A binder for the DUF3558 domain-containing protein from Amycolatopsis faces a mixed chemical problem. The site lies mostly on loops, where exposed aliphatic side chains sit among acidic ones, so a partner has to cover nonpolar surface while accommodating nearby negative charge.

Target sequence: MQPAANGPADACASATKARLEAALKADKQLSRSLLVDSKGLQRIKCVAPWAFAHFSNDIDGGNVLFAYRNGTWIAQTGGTGDLCEKVPVAIAAKLCYQD

Starting design, an 88-residue helical minibinder: MRYRELAERVFERVSRARSDEERKEEMREIAREFRKLERSRDGRDREFARVYEEFKREFILIMRAGGGSEEIVRALEAFLRKARRVDQ

The predicted pose of the binder on its target:
């Protein structure tokens, strides 16, 4: 019998490229400001309830921070700066500042 | 460091480029040079970074629309004008 895929870790199991890209597109203002190229979101990391992904555009790259809320991923902020000031320190160390 | 001087160096490097591909390469080099400034928590650095990010966005949109030296120069002039205000 396969282990159940549901439980406390289900948030990160749902932090897929497709779902996080949809979450970004749902924030029209943020998605337009980032100008993400055709590679979309890459190098996704998740430490529930947070997810962090890299993007590139035509001249540089940056990141997007997501939070899992009410069963769905919500884009919080994005860009080339420090996105994780409000993320708990222990989580930020694993998610935002580690390669 | 003076933000006007940083913006003037960007203006010179980008306007000197002879093709859209050279302009993009200069902007990629500038992005690498400005990475530390973009991550700074200093209030003036953050203000300049916002002005610089606005210019980067404008630059990308111009390049995606097919480029044009006149559009780039106008964007550079706006960037320089705004950067001067950060200096005070």
């Amino acid at each position: 019998m396969q282990p159940a895929a549901n439980g406390p870790a289900d948030a990160c199991a749902s932090a897929t490229k497709a779902r996080l890209e949809a979450a970004l597109k749902a924030d029209k203002q943020l998605s337009r400001s980032l100008l993400v190229d055709s590679k979309g979101l890459q190098r996704i990391k998740c430490v529930a309830p947070w997810a962090f992904a890299h993007f590139s555009n035509d001249i540089d790259g940056g990141n997007v921070l997501f939070a899992y809320r009410n069963g769905t991923w919500i884009a919080q902020t994005g860009g080339t700066g420090d996105l994780c000031e409000k993320v708990p320190v222990a989580i930020a160390a694993k998610l935002c500042y580690q390669d | 460091m003076r933000y006007r001087e940083l913006a003037e160096r960007v203006f010179e490097r980008v306007s000197r480029a002879r093709s859209d591909e050279e302009r993009k390469e200069e902007m990629r080099e500038i992005a690498r040079e400005f990475r530390k400034l973009e991550r700074s928590r200093d209030g003036r650095d953050r203000e300049f970074a916002r002005v610089y990010e606005e210019f980067k966005r404008e630059f990308i949109l111009i390049m995606r629309a097919g480029g044009g030296s006149e559009e780039i120069v106008r964007a550079l002039e706006a960037f320089l004008r705004k950067a001067r205000r950060v200096d005070q």

All structures and outcomes here are predictions, with no affinity measurements behind them.

The binder meets the target mainly through helices 2 and 3. Its Met27, Phe59 and Ile60 surround target Ile59, while its Arg57, Ile60, Leu61 and Arg64 cover target Leu35. Binder Arg41, Arg46, Lys56 and Arg64 pair with the target's carboxylates. Each trial mutates the reference, which is the best design so far and initially the starting design. Mutations always refer to the binder.

According to the prediction, R50A+E53N in trial 1 makes the binder better at holding the target. Position 50 of helix 3 has no lasting contact before or after. Nearby, Glu53 hydrogen-bonds to target Thr80, whereas Asn53 only grazes it, and binder Arg64 loses its packing against target Leu35. These contacts do not explain the gain, although removing a carboxylate near an acidic surface may help. Both mutations enter the reference.

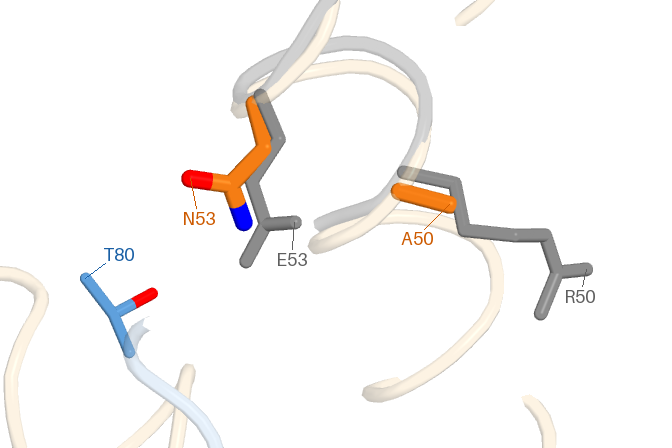
E53N and R50A near target Thr80, with old side chains in gray, new ones in orange and target residues in blue. Here and below, any dashes link polar atoms that lie close in one sampled model; the text goes by what most predictions agree on, which may be fewer bonds.

Once E5A+R9E+R46K is introduced in trial 2, the predicted binding is neither tighter nor weaker. Positions 5 and 9, on helix 1, make no stable target contact. On helix 3, Lys46 keeps the salt bridge that Arg46 forms with target Glu85, suggesting that either cation serves. Binder Asn53 gains a hydrogen bond to target Thr80, but the reference stands.

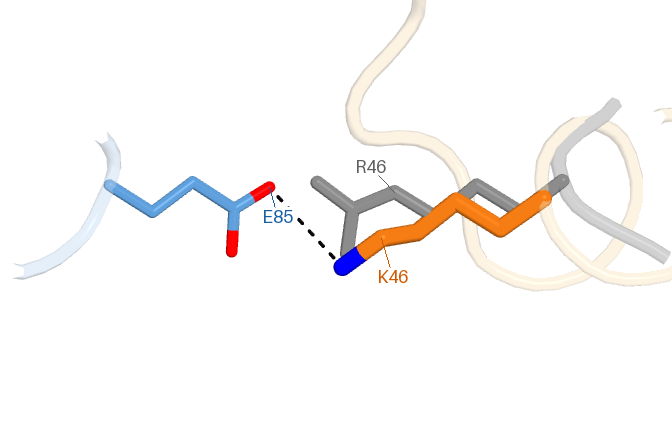
R46K beside target Glu85.

In the presence of E38A+R41M, in trial 3, modelled binding appears greatly diminished. Glu38 on helix 2 hydrogen-bonds to target Thr80 despite lying near the like charge of target Asp60; Ala38 scarcely reaches Thr80. Arg41, in the following loop, forms salt bridges with target Asp82 and Glu85 and a hydrogen bond with target Tyr97. Neutral Met41 keeps none of these, and binder Arg46 also releases Glu85. The loss of this polar network probably outweighs any relief of repulsion.

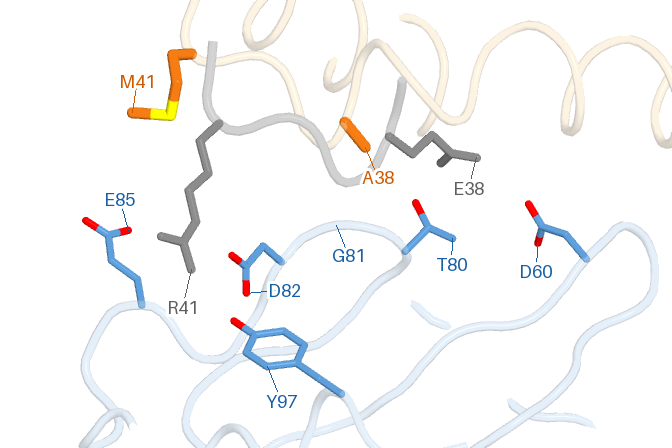
E38A and R41M with target Asp60, Thr80, Asp82, Glu85 and Tyr97.

E38Y+R57Y+L61V, in trial 4, is predicted to make the binder far worse at holding the target. Tyr38 rests against target Thr80 without the hydrogen bond. On helix 3, Tyr57 retains contact with target Leu35 but gives up Arg57's packing against Ser33 and its hydrogen bond to the Arg32 backbone. Val61 still touches Leu35, though a shorter side chain may cover it less well. The individual costs cannot be separated.

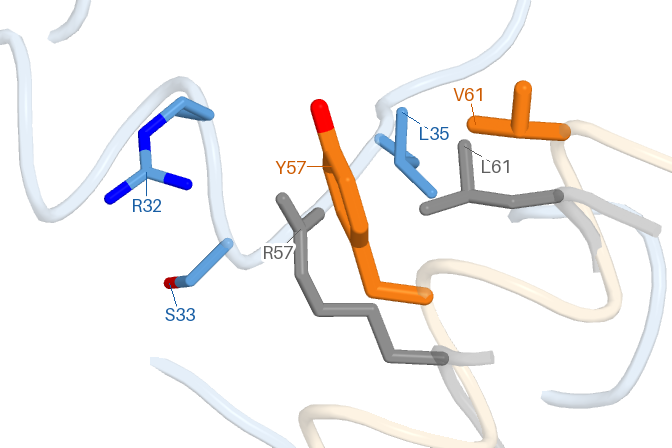
R57Y and L61V with target Arg32, Ser33 and Leu35.

With M27Y+L61F+R64K in trial 5, the design is expected to become a far weaker binder. No reliable bound arrangement emerges, so the new contacts are unknown. In the reference, Met27 on helix 2 touches target Ile59, Leu61 touches target Leu35, and Arg64 on helix 3 links the Leu35 backbone to target Asp58. The rings may crowd the interface, and lysine may not reproduce the guanidinium's hydrogen-bonding geometry.

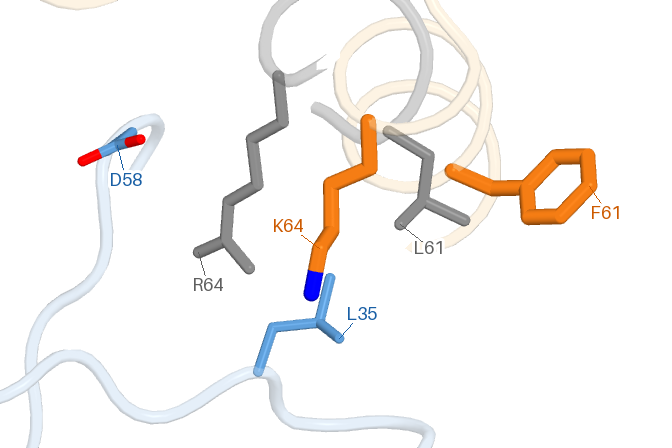
R64K and L61F with target Leu35 and Asp58.

Under R41G+I60V, in trial 6, computed binding appears sharply reduced. Gly41 has no side chain to engage the target's acids, and the bridge from binder Arg46 to target Glu85 disappears again. Ile60 on helix 3 spans target Leu35, Asn57, Asp58 and Ile59; valine, one carbon smaller, no longer reaches Asn57. Either change could contribute.

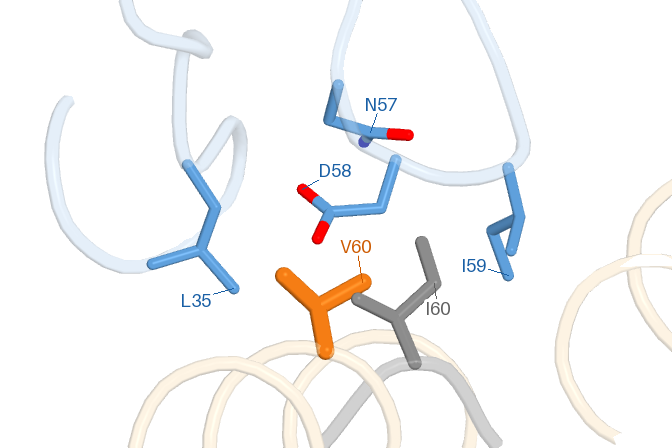
I60V with target Leu35, Asn57, Asp58 and Ile59.

The prediction for E38R+R46L+R64E, in trial 7, is a much poorer hold on the target. Arg38 only brushes target Thr80, and Leu46 cannot pair with target Glu85. Glu64 abandons target Leu35 and Asp58, instead hydrogen-bonding to the Ser38 backbone beside the like-charged Asp37. The binder shifts: its Lys24 picks up Asp58, while its Arg41 loses Asp82. Charge reversal at position 64 plausibly contributes to the displacement.

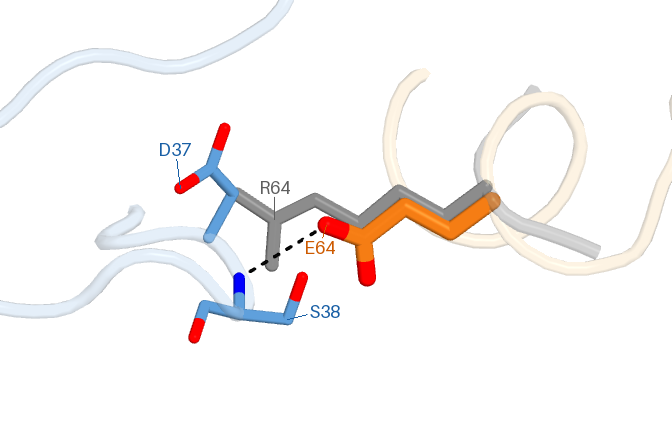
R64E near target Asp37 and Ser38, with the old binder superposed on the new pose.

Once E38V+R41Y+R64W is introduced in trial 8, the binder is modelled as much weaker. Val38 hardly contacts target Thr80, and Tyr41 finds no stable partner. Trp64 lies against target Leu35 and hydrogen-bonds to Asp58, but forfeits the salt bridge and the backbone hydrogen bond. Binder Lys24 pairs with Asp58 as Ile60 loses contact with it. The new interactions apparently do not make up for the old.

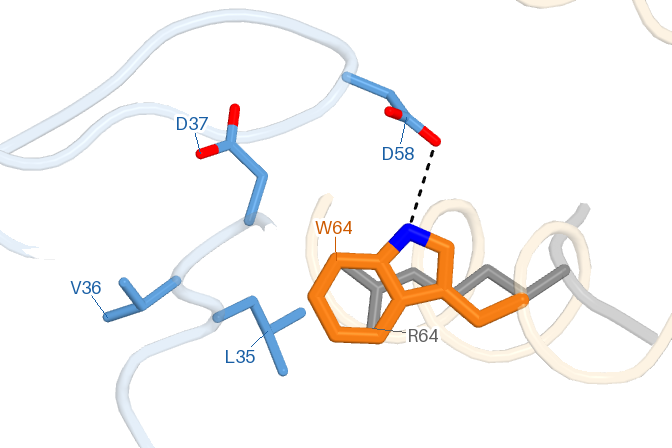
R64W with target Leu35, Val36, Asp37 and Asp58.

In the presence of R41Y+R46A, in trial 9, predicted binding appears diminished. Neither new residue engages the target, leaving its Asp82, Glu85 and Tyr97 without these partners. With the rest of the binder unmutated, this is the most direct evidence that the arginine pair matters, although the drop is smaller than in other trials replacing Arg41.

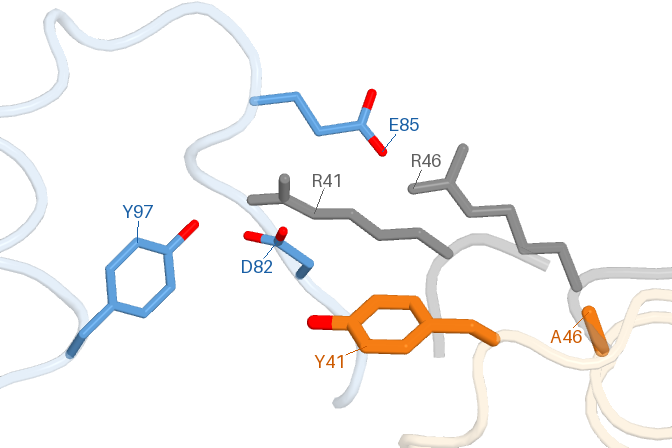
R41Y and R46A with target Asp82, Glu85 and Tyr97.

According to the prediction, M27Y+R64Y in trial 10 leaves the binder far less able to hold the target. The complex cannot be modelled with confidence, as in trial 5. Both variants place tyrosine where Met27 meets target Ile59, and both remove Arg64 from target Asp58, so crowding and lost polar anchoring remain equally possible causes.

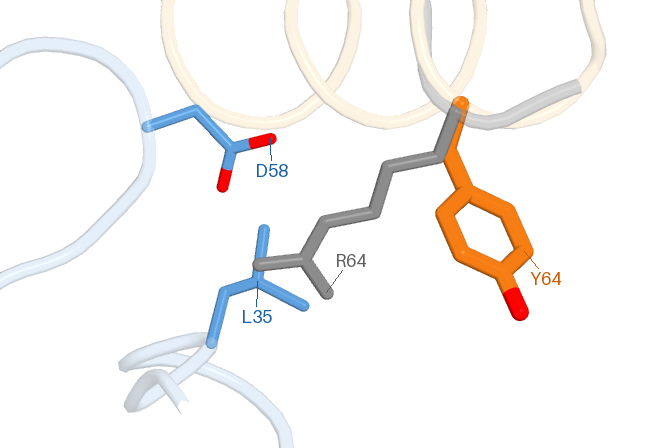
R64Y near target Leu35 and Asp58, with the variant superposed on the earlier design's pose.

With K24L+D45H+R57I in trial 11, the design becomes a tighter binder in the model. On helix 2, Lys24 only skims target Ile59, whereas Leu24 settles against target Asp58. Ile57 gives up the hydrogen bond to the target's Arg32 backbone but, unlike Tyr57, keeps contact with both Ser33 and Leu35. Position 45 on helix 3 has no lasting contact, though D45H removes another negative charge. Better nonpolar packing is a plausible explanation, and the three mutations enter the reference together.

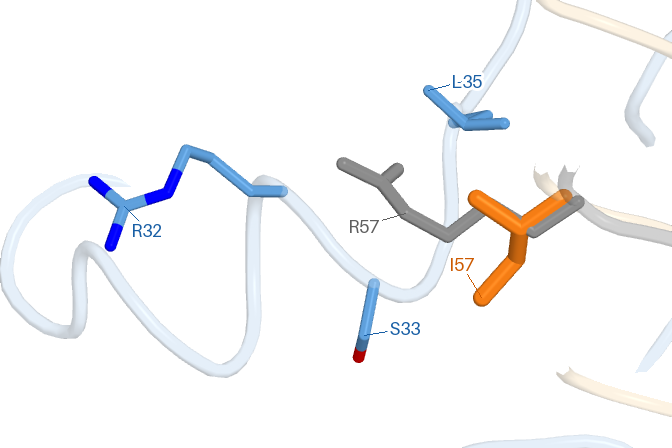
R57I with target Arg32, Ser33 and Leu35.

Under M27G+R41A+F59Y, in trial 12, modelled binding appears greatly weakened. Gly27 has almost no contact with target Ile59, and Tyr59 on helix 3 loses the contact that Phe59 makes with it. Ala41 drops all of arginine's interactions. Binder Arg28 also loses its hydrogen bond to the target's Asp58 backbone, and Arg46 its bridge to Glu85. Both nonpolar and charged contacts therefore erode.

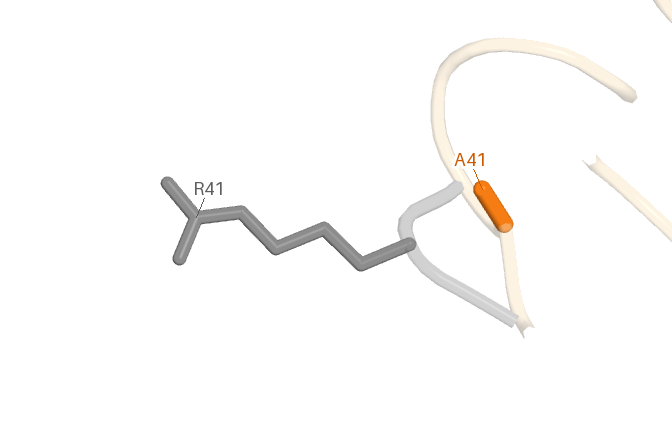
R41A, with the old binder superposed on the new pose and no target residue close enough to be drawn.

S15T+R84A, in trial 13, is predicted to make the binder no better or worse at holding the target. These positions, on helices 1 and 4, have no persistent target contact in either form, consistent with their tolerance. The reference is unchanged.

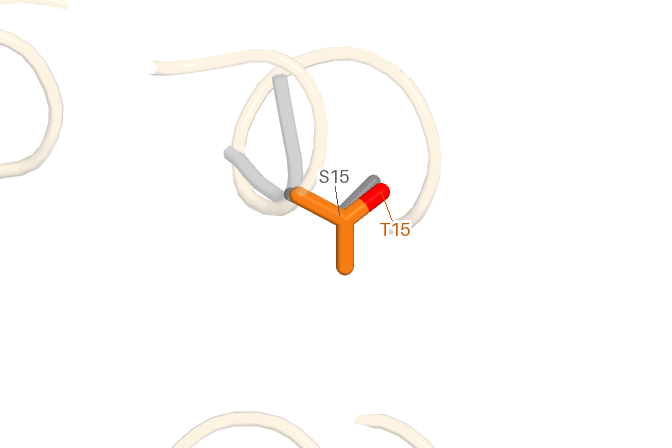
S15T, with no target residue near enough to be drawn.

Once A31M+E38N+R41M is introduced in trial 14, the expected binding becomes far weaker. On helix 2, Ala31 sits against target Asp60, whereas the longer Met31 contacts target Ile59. Asn38 loses target Thr80, Met41 again makes no stable contact, and binder Arg46 parts from target Glu85. The resemblance to trial 3 suggests that the same polar network is responsible.

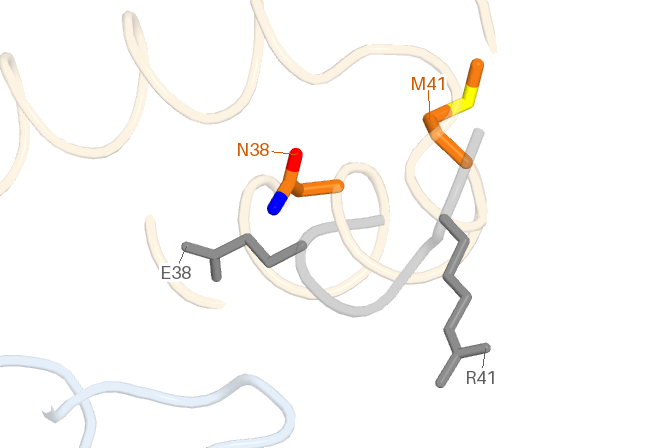
R41M and E38N, with the old binder superposed on the new pose and no target residue within drawing range.

In the presence of L24K+R46H+K56R, in trial 15, computed binding appears strongly diminished. Restoring Lys24 removes the packing against target Asp58. Arg56 on helix 3 preserves lysine's contact with target Ile59 and salt bridge to Asp60. His46, shorter than arginine and mostly neutral, loses target Glu85, and binder Arg41 then loses both Glu85 and Tyr97. The two arginines may help position each other.

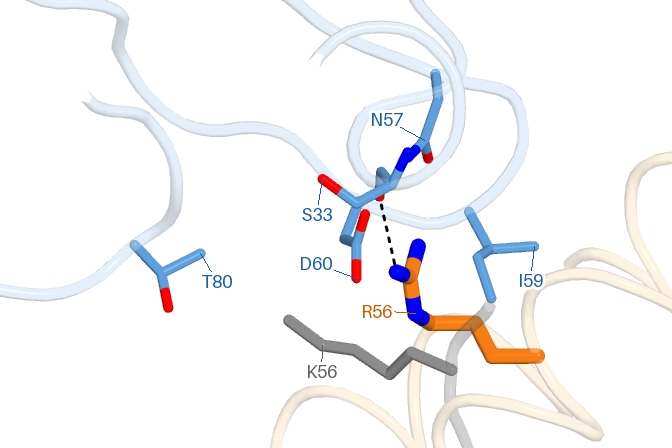
K56R with target Ser33, Asn57, Ile59, Asp60 and Thr80.

According to the prediction, A31N+E38Y+R39K in trial 16 makes the binder worse at holding the target. Asn31 stays against target Asp60 and adds a hydrogen bond to the Ile59 backbone. Tyr38 again touches target Thr80 without hydrogen-bonding, and Lys39 on helix 2 loses arginine's marginal contact with target Thr80, Gly81 and Asp82. Binder Arg41 also releases target Tyr97. These losses seem to outweigh the added bond.

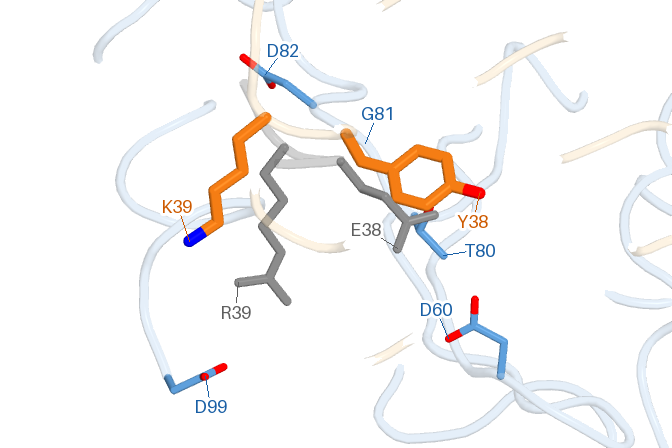
E38Y and R39K with target Asp60, Thr80, Gly81, Asp82 and Asp99.

The best design overall is that of trial 11, which carries K24L+D45H+R50A+E53N+R57I. It is predicted to bind better than the starting design, with a confidently modelled interface.

Final sequence: MRYRELAERVFERVSRARSDEERLEEMREIAREFRKLERSRDGRHREFAAVYNEFKIEFILIMRAGGGSEEIVRALEAFLRKARRVDQ

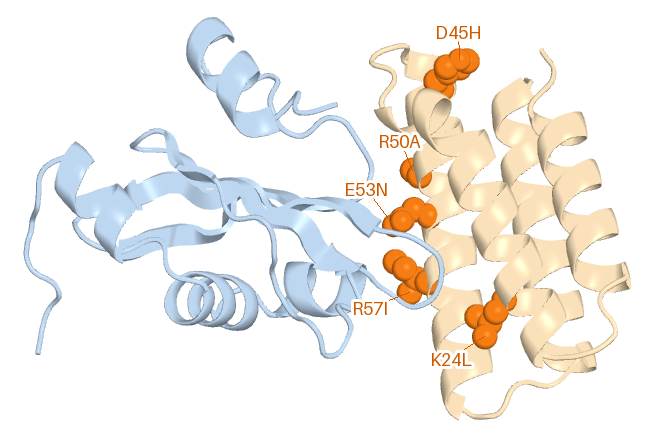
The final complex, with the target in pale blue, the binder in pale orange and side chains that differ from the start as orange spheres.

The predictions favor a nonpolar center flanked by cations, although no mutation is tested alone. Binder Met27, Phe59 and Ile60 enclose target Ile59, while Ile57, Ile60 and Leu61 cover target Leu35, and Leu24 adds packing against target Asp58. Among the polar positions, they favor Arg41 for target Asp82, Glu85 and Tyr97, arginine or lysine at 46 for Glu85, and Arg64 for Asp58 and the Leu35 backbone. The favored design also keeps Arg28 on the Asp58 backbone, a small Ala31 and a cationic Lys56 at target Asp60, and Glu38 hydrogen-bonded to target Thr80 despite the nearby negative charge. The changes to avoid, on this evidence, are neutral side chains at 41 or 46, replacement of Glu38 or Arg64, shorter side chains at 27, 60 or 61, and tyrosine at 27, 57 or 59.